Q: How can a nanobody grip a site where an exposed loop offers backbone and modest hydrophobic side chains, surrounded by charges? The target is a Dabb family protein from Oscillospiraceae.

Target sequence: MIRHIVFWNLKEEAEGKTKEQNAAVIREGLEALVGKVDGLLMAEVRRNFNPGGMDLCLVSEFESKEALNAYQTNPLHVKVKEFVHKVVTDRAVTDCEL

Starting nanobody: QVQLVETGGGLVQAGGSLRLSCAASGSTSNIFIMGWFRQAPGKEREFVATIVLASDKPYYADSVKGRFTISRDNGKNMVYLQMHSLKPEDTAIYYCAAYTRTSGRRYGSKIYWGQGTQVTVSS

The predicted pose of the binder on its target:
Amino acid sequence: MIRHIVFWNLKEEAEGKTKEQNAAVIREGLEALVGKVDGLLMAEVRRNFNPGGMDLCLVSEFESKEALNAYQTNPLHVKVKEFVHKVVTDRAVTDCEL
Amino acid sequence: QVQLVETGGGLVQAGGSLRLSCAASGSTSNIFIMGWFRQAPGKEREFVATIVLASDKPYYADSVKGRFTISRDNGKNMVYLQMHSLKPEDTAIYYCAAYTRTSGRRYGSKIYWGQGTQVTVSS
């Protein structure tokens, strides 16, 4: 089982929306992939409440490394990623085995 | 453990209809999503339709939207896929899936799969 953790910083405004509105769009888009992307077990997106950290955190879990790899090119995920790319400034990722 | 059994597959002419059923048994209280994936020969398994059990909210792949309807029997561990306007491209093994969560949102979510039921749509 694989844990995939992503952090982002968001633009203050983008796509006609505020940072908080764009964070909500990302959360809804990524969490909705559970039940649609093969091997995606959970996805939770949460806003950082501290001023010193990154803005947004995804914690997700996959059945296998193969499922995580397939996710990268899954069309439903790619559609969400296209939006993410328009509204984020920085990204950090950690993939670990459980 | 969750066990899933699909029924209702078969051979049908293009434009026809089929209804698939999936019965879940065992430790079913932790199931929060049920649905259908399919796999055609030489292709990866792809999403078809899922339903969120708490809200009965359905989701469909674009390729089946408007032709397929997912439903479930309240108080029963049954999910159904009603398929209309079937095309040769719908030919695949259809798998029932059940998404489970560990109580308290800890580790150990799992997806259970059925053995699959063949759907063949002839032109």

A: It has to cover the nonpolar patches while giving buried polar groups partners. Every structure and binding outcome here comes from computation, not measurement. Numbering is sequential along each chain, with no antibody scheme, and all mutations are in the binder.

Q: In CDR3, Ser109 grazes target Met1 and Leu41, while Ile111 rests against target Gly39 and Leu41. Is predicted binding lower or higher after S109A and I111K?

A: Lower, so the starting nanobody remains the working design. No reliable complex emerges, but lysine's charge may suit that nonpolar patch poorly.

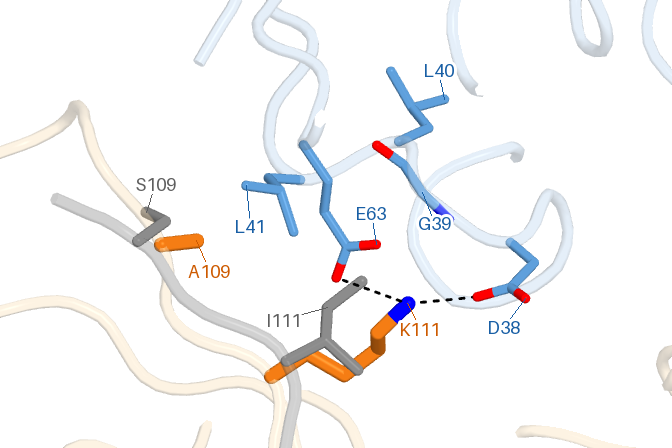
I111K and S109A near target Gly39 and Leu41, with old side chains gray, new ones orange and target residues blue. The close-ups each come from a single predicted structure, whose polar contacts are dashed; the text goes by what most predictions agree on, which may be fewer bonds.

Q: CDR2's Tyr59 lies against target Lys36. Is a mutant combining Y59I with S109T, beside target Leu41, a poorer binder?

A: Yes, it is predicted to be poorer. Its placement is uncertain, leaving the cause unclear.

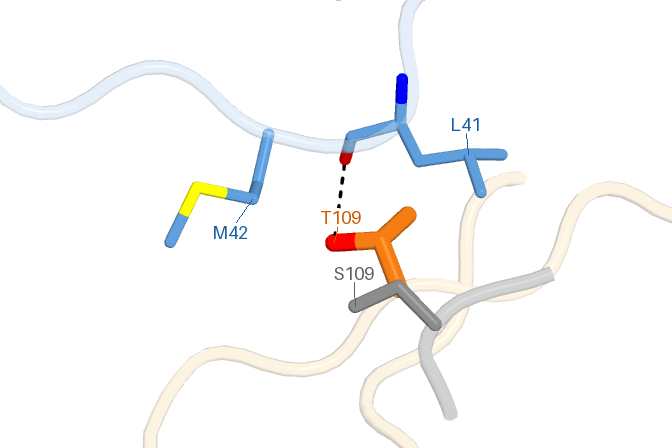
S109T beside target Leu41 and Met42.

Q: CDR3's Tyr99 covers target Val34 and Gly35. Would Y99R, with Y59W beside target Lys36, change binding?

A: Yes, weaker binding is expected, with no dependable structure. Arginine may cover the loop less well than a ring does.

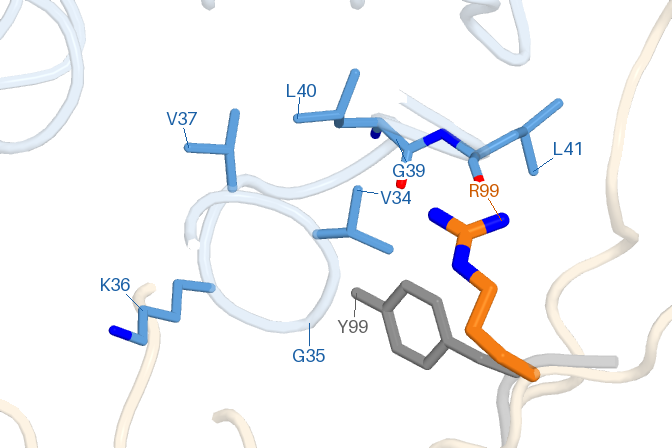
Y99R near target Val34 and Gly35, overlaid on the earlier design's pose.

Q: CDR2's Thr50 touches target Gly35 and hydrogen-bonds to its backbone. Is binding lower or higher after T50Q and Y59W?

A: Lower, by prediction. The contacts are unresolved, though two larger side chains could crowd the loop.

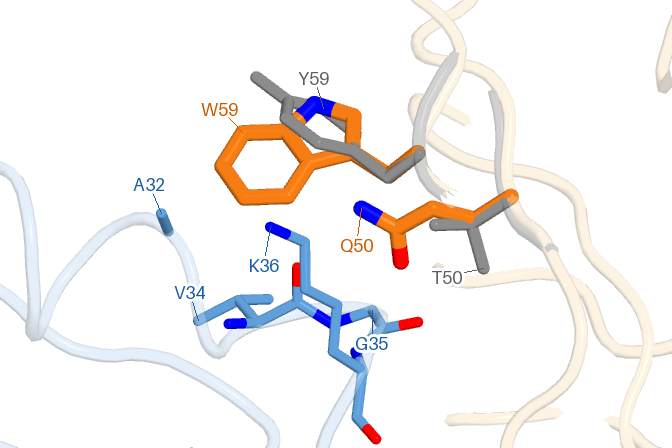
T50Q and Y59W near target Gly35 and Lys36, overlaid on the earlier design's pose.

Q: CDR3's Tyr107 leans on target Arg3, as Tyr59 does on target Lys36. Is the mutant with Y59D and Y107R a poorer binder?

A: No, it is predicted to be better and becomes the working design. Asp59 stays against target Lys36 and adds a salt bridge, Arg107 has no steady partner, and framework Trp113 now meets target Asp38. The new charge pair probably explains the gain, although neither mutation is tested alone.

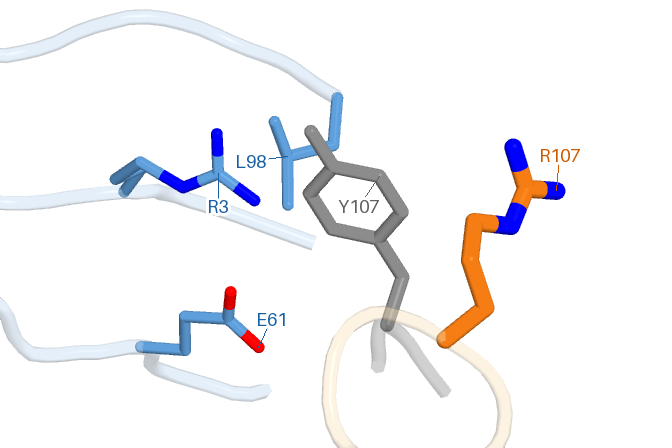
Y107R with target Arg3, Glu61 and Leu98.

Q: CDR1's Phe32 contacts target Val34. Would F32Y, with D59F at the salt bridge, make any difference?

A: Yes, modelled binding is far weaker, with no trustworthy placement. Phenylalanine cannot pair with lysine's charge, which may contribute.

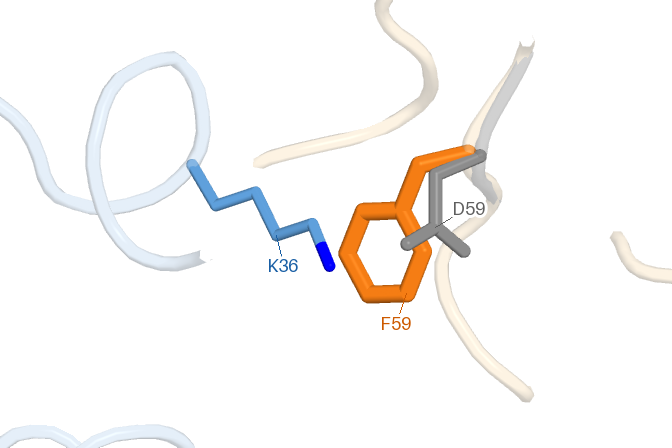
D59F beside target Lys36, overlaid on the earlier design's pose.

Q: CDR3's Arg105 forms a salt bridge with target Glu44, and Tyr99 still covers the target loop. Does binding fall or rise after Y99L and R105K?

A: It is predicted to fall sharply, and the geometry is uncertain. Leucine lacks the flat ring and lysine has less reach than arginine, so either could matter.

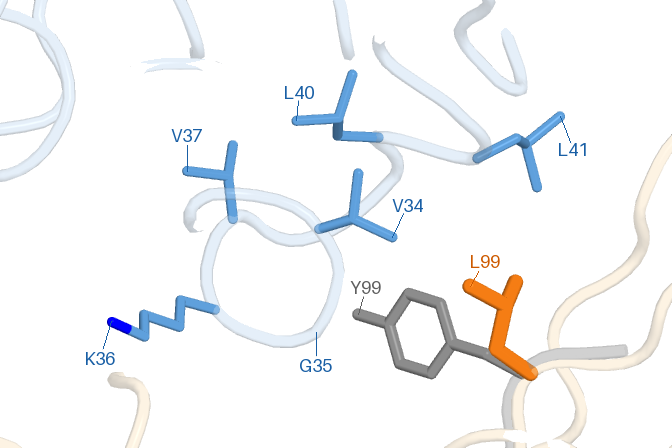
Y99L near target Val34 and Gly35, overlaid on the earlier design's pose.

Q: D59S and Y99E replace the partner of target Lys36 and the ring over target Gly35. Is this mutant poorer than the working design?

A: Yes, far poorer in the prediction. No clear arrangement emerges, but losing a charge pair while putting an acid against the loop could be costly.

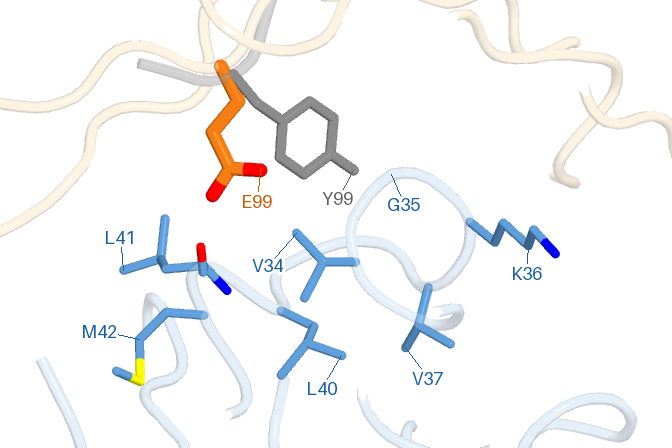
Y99E near target Val34 and Gly35, overlaid on the earlier design's pose.

Q: Phe32 touches target Val34, and Ile111 now touches target Gly39, Leu41 and Glu63. Would F32L and I111L alter binding?

A: Yes, it is expected to be much weaker, with no reliable contacts to inspect. Both replacements are hydrophobic, suggesting that shape matters at one position or both.

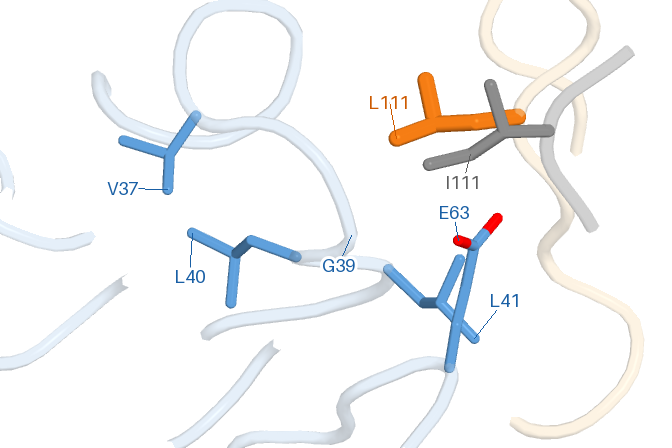
I111L among target Gly39, Leu41 and Glu63.

Q: Is binding lower or higher after D59P and Y99T, which replace side chains touching target Val34 through Lys36?

A: Far lower, as computed. The complex is poorly defined, and removing both the acid and the ring is a plausible cause.

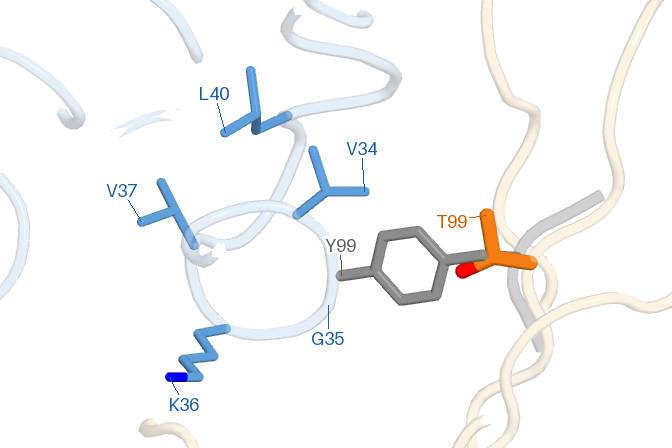
Y99T near target Val34 and Gly35, overlaid on the earlier design's pose.

Q: CDR1's Ile33 sits against target Val34 and Gly35. Does I33T, with I111R at the contact with target Leu41, make a poorer binder?

A: Yes, a far poorer one is predicted, without a convincing fit. Polar replacements probably cover these patches less well than the isoleucines.

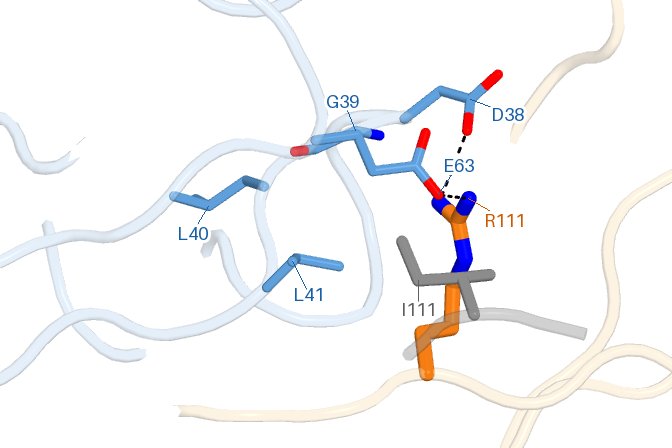
I111R among target Gly39, Leu41 and Glu63.

Q: Would I33R and I111V, at those same contacts, bind any differently?

A: Yes, more weakly in the model. Arg33 keeps target Val34 but loses Gly35, while Val111 keeps target Leu41 and Glu63 but loses Gly39. Binder Phe32 and Thr50 also lose their loop contacts, suggesting a looser fit.

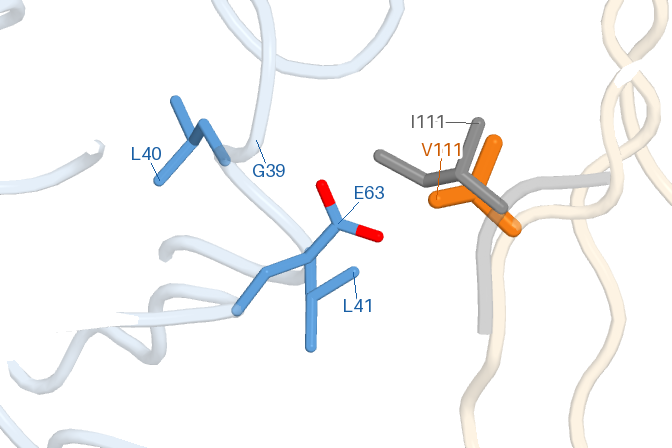
I111V among target Gly39, Leu41 and Glu63.

Q: Binder Ile33 and Thr50 both touch target Gly35. Is binding lower or higher after I33A and T50S?

A: Predicted binding is much lower. The placement is unsettled, but smaller side chains may leave gaps over a glycine, which has no side chain to fill them.

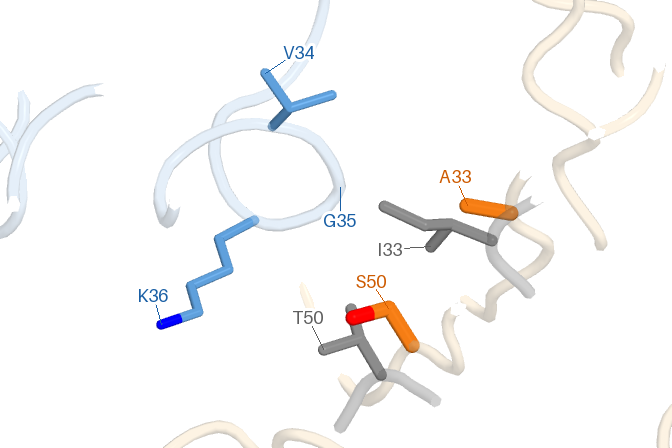
T50S and I33A near target Val34, Gly35 and Lys36.

Q: Y99K and I111T replace contacts with target Val34 and Leu41, respectively. Is this mutant a poorer binder?

A: Yes, it is expected to be far poorer. Lost nonpolar coverage is a reasonable guess, with no dependable structure to confirm it.

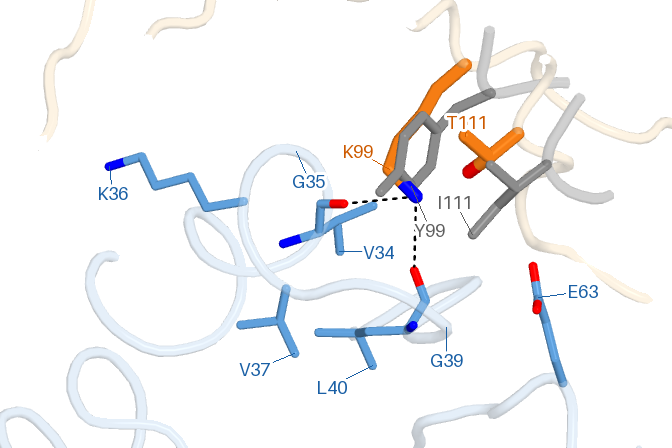
Y99K and I111T near target Val34, Gly35 and Gly39.

Q: Binder Asp59 and Arg105 pair with target Lys36 and Glu44. Would D59N and R105H change binding?

A: Yes, computed binding weakens greatly. The contacts are uncertain, but neutral asparagine and mostly neutral histidine would presumably forfeit both salt bridges.

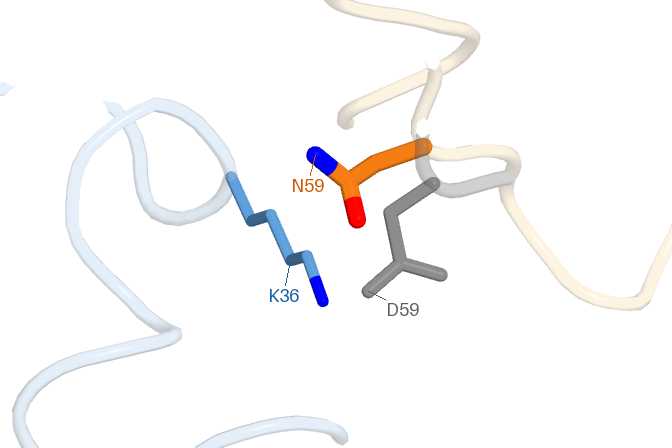
D59N beside target Lys36.

Q: In the working design, Thr50 touches target Gly35 without its original hydrogen bond, and Ser109 grazes target Leu41. Is binding lower or higher after T50N and S109A?

A: Far higher by prediction, and both mutations join the working design. Asn50 hydrogen-bonds to the backbone of target Gly35, and Tyr99 gains a hydrogen bond to that of target Val37. Ala109 still only brushes target Leu41. Better backbone pairing seems the likely reason, though alanine's share cannot be separated.

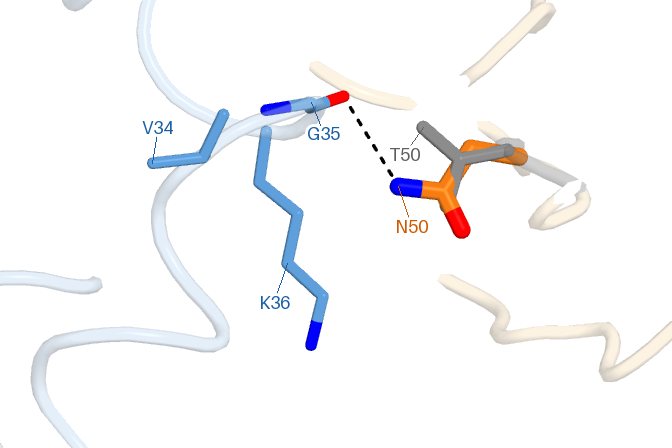
T50N near target Val34, Gly35 and Lys36.

Q: CDR1's Asn30 has no lasting target contact, while Tyr99 touches target Val34 and Gly35 and bonds to target Val37. Is the mutant with N30S and Y99F poorer?

A: No, it is a better predicted binder, and both mutations are kept. Ser30 also lacks a steady contact, and Phe99 retains only target Gly35. The hydroxyl appears dispensable, but these contacts do not explain the gain.

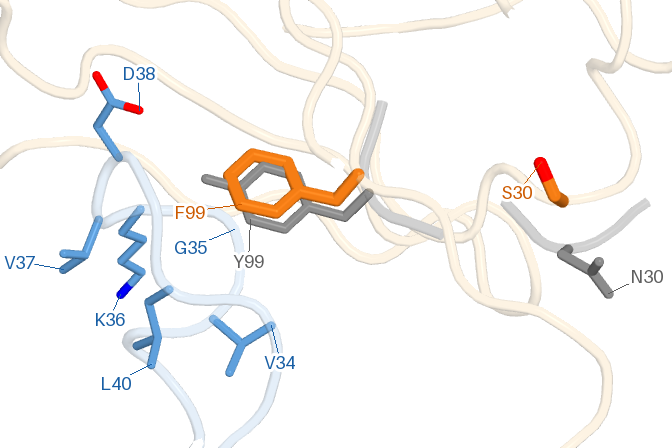
Y99F and N30S with target Val34, Gly35 and Val37.

Q: Which design comes out best overall?

A: The one carrying N30S, T50N, Y59D, Y99F, Y107R and S109A. It is predicted to bind far better than the start, with moderate confidence in its interface.

Its sequence is: QVQLVETGGGLVQAGGSLRLSCAASGSTSSIFIMGWFRQAPGKEREFVANIVLASDKPDYADSVKGRFTISRDNGKNMVYLQMHSLKPEDTAIYYCAAFTRTSGRRRGAKIYWGQGTQVTVSS

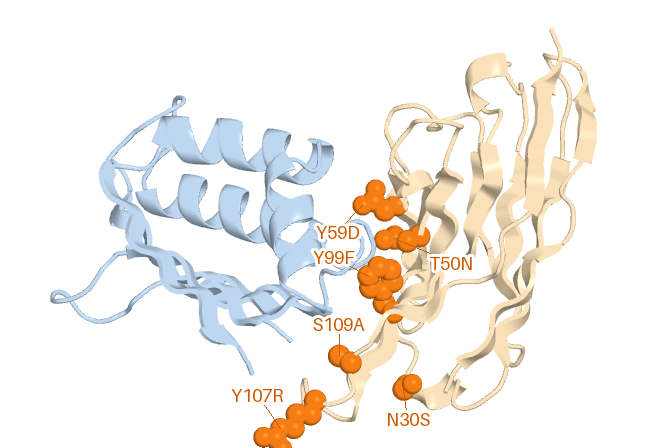
The final complex, with the target pale blue, the binder pale orange and side chains that differ from the start as orange spheres.

Q: What does this target want from a binder?

A: The predictions favor close coverage of target Val34 and Gly35 by binder Phe32, Ile33 and an aromatic ring at 99. They also favor asparagine at binder position 50 to bond with the loop's backbone, aspartate at 59 to pair with target Lys36, and isoleucine at 111 against target Gly39 and Leu41, with small Ala109 alongside.

Around that core, framework Phe37 and Phe47 meet target Lys36, and binder Trp113 meets target Asp38. In the final model, binder Asp62 and Arg106 form salt bridges with target Lys79 and Glu44, respectively.

Because the mutations come in pairs, each preference is an inference. With that caution, the predictions argue against removing the acid at binder position 59, giving up the ring at 99, or putting charged or smaller side chains at 33 and 111.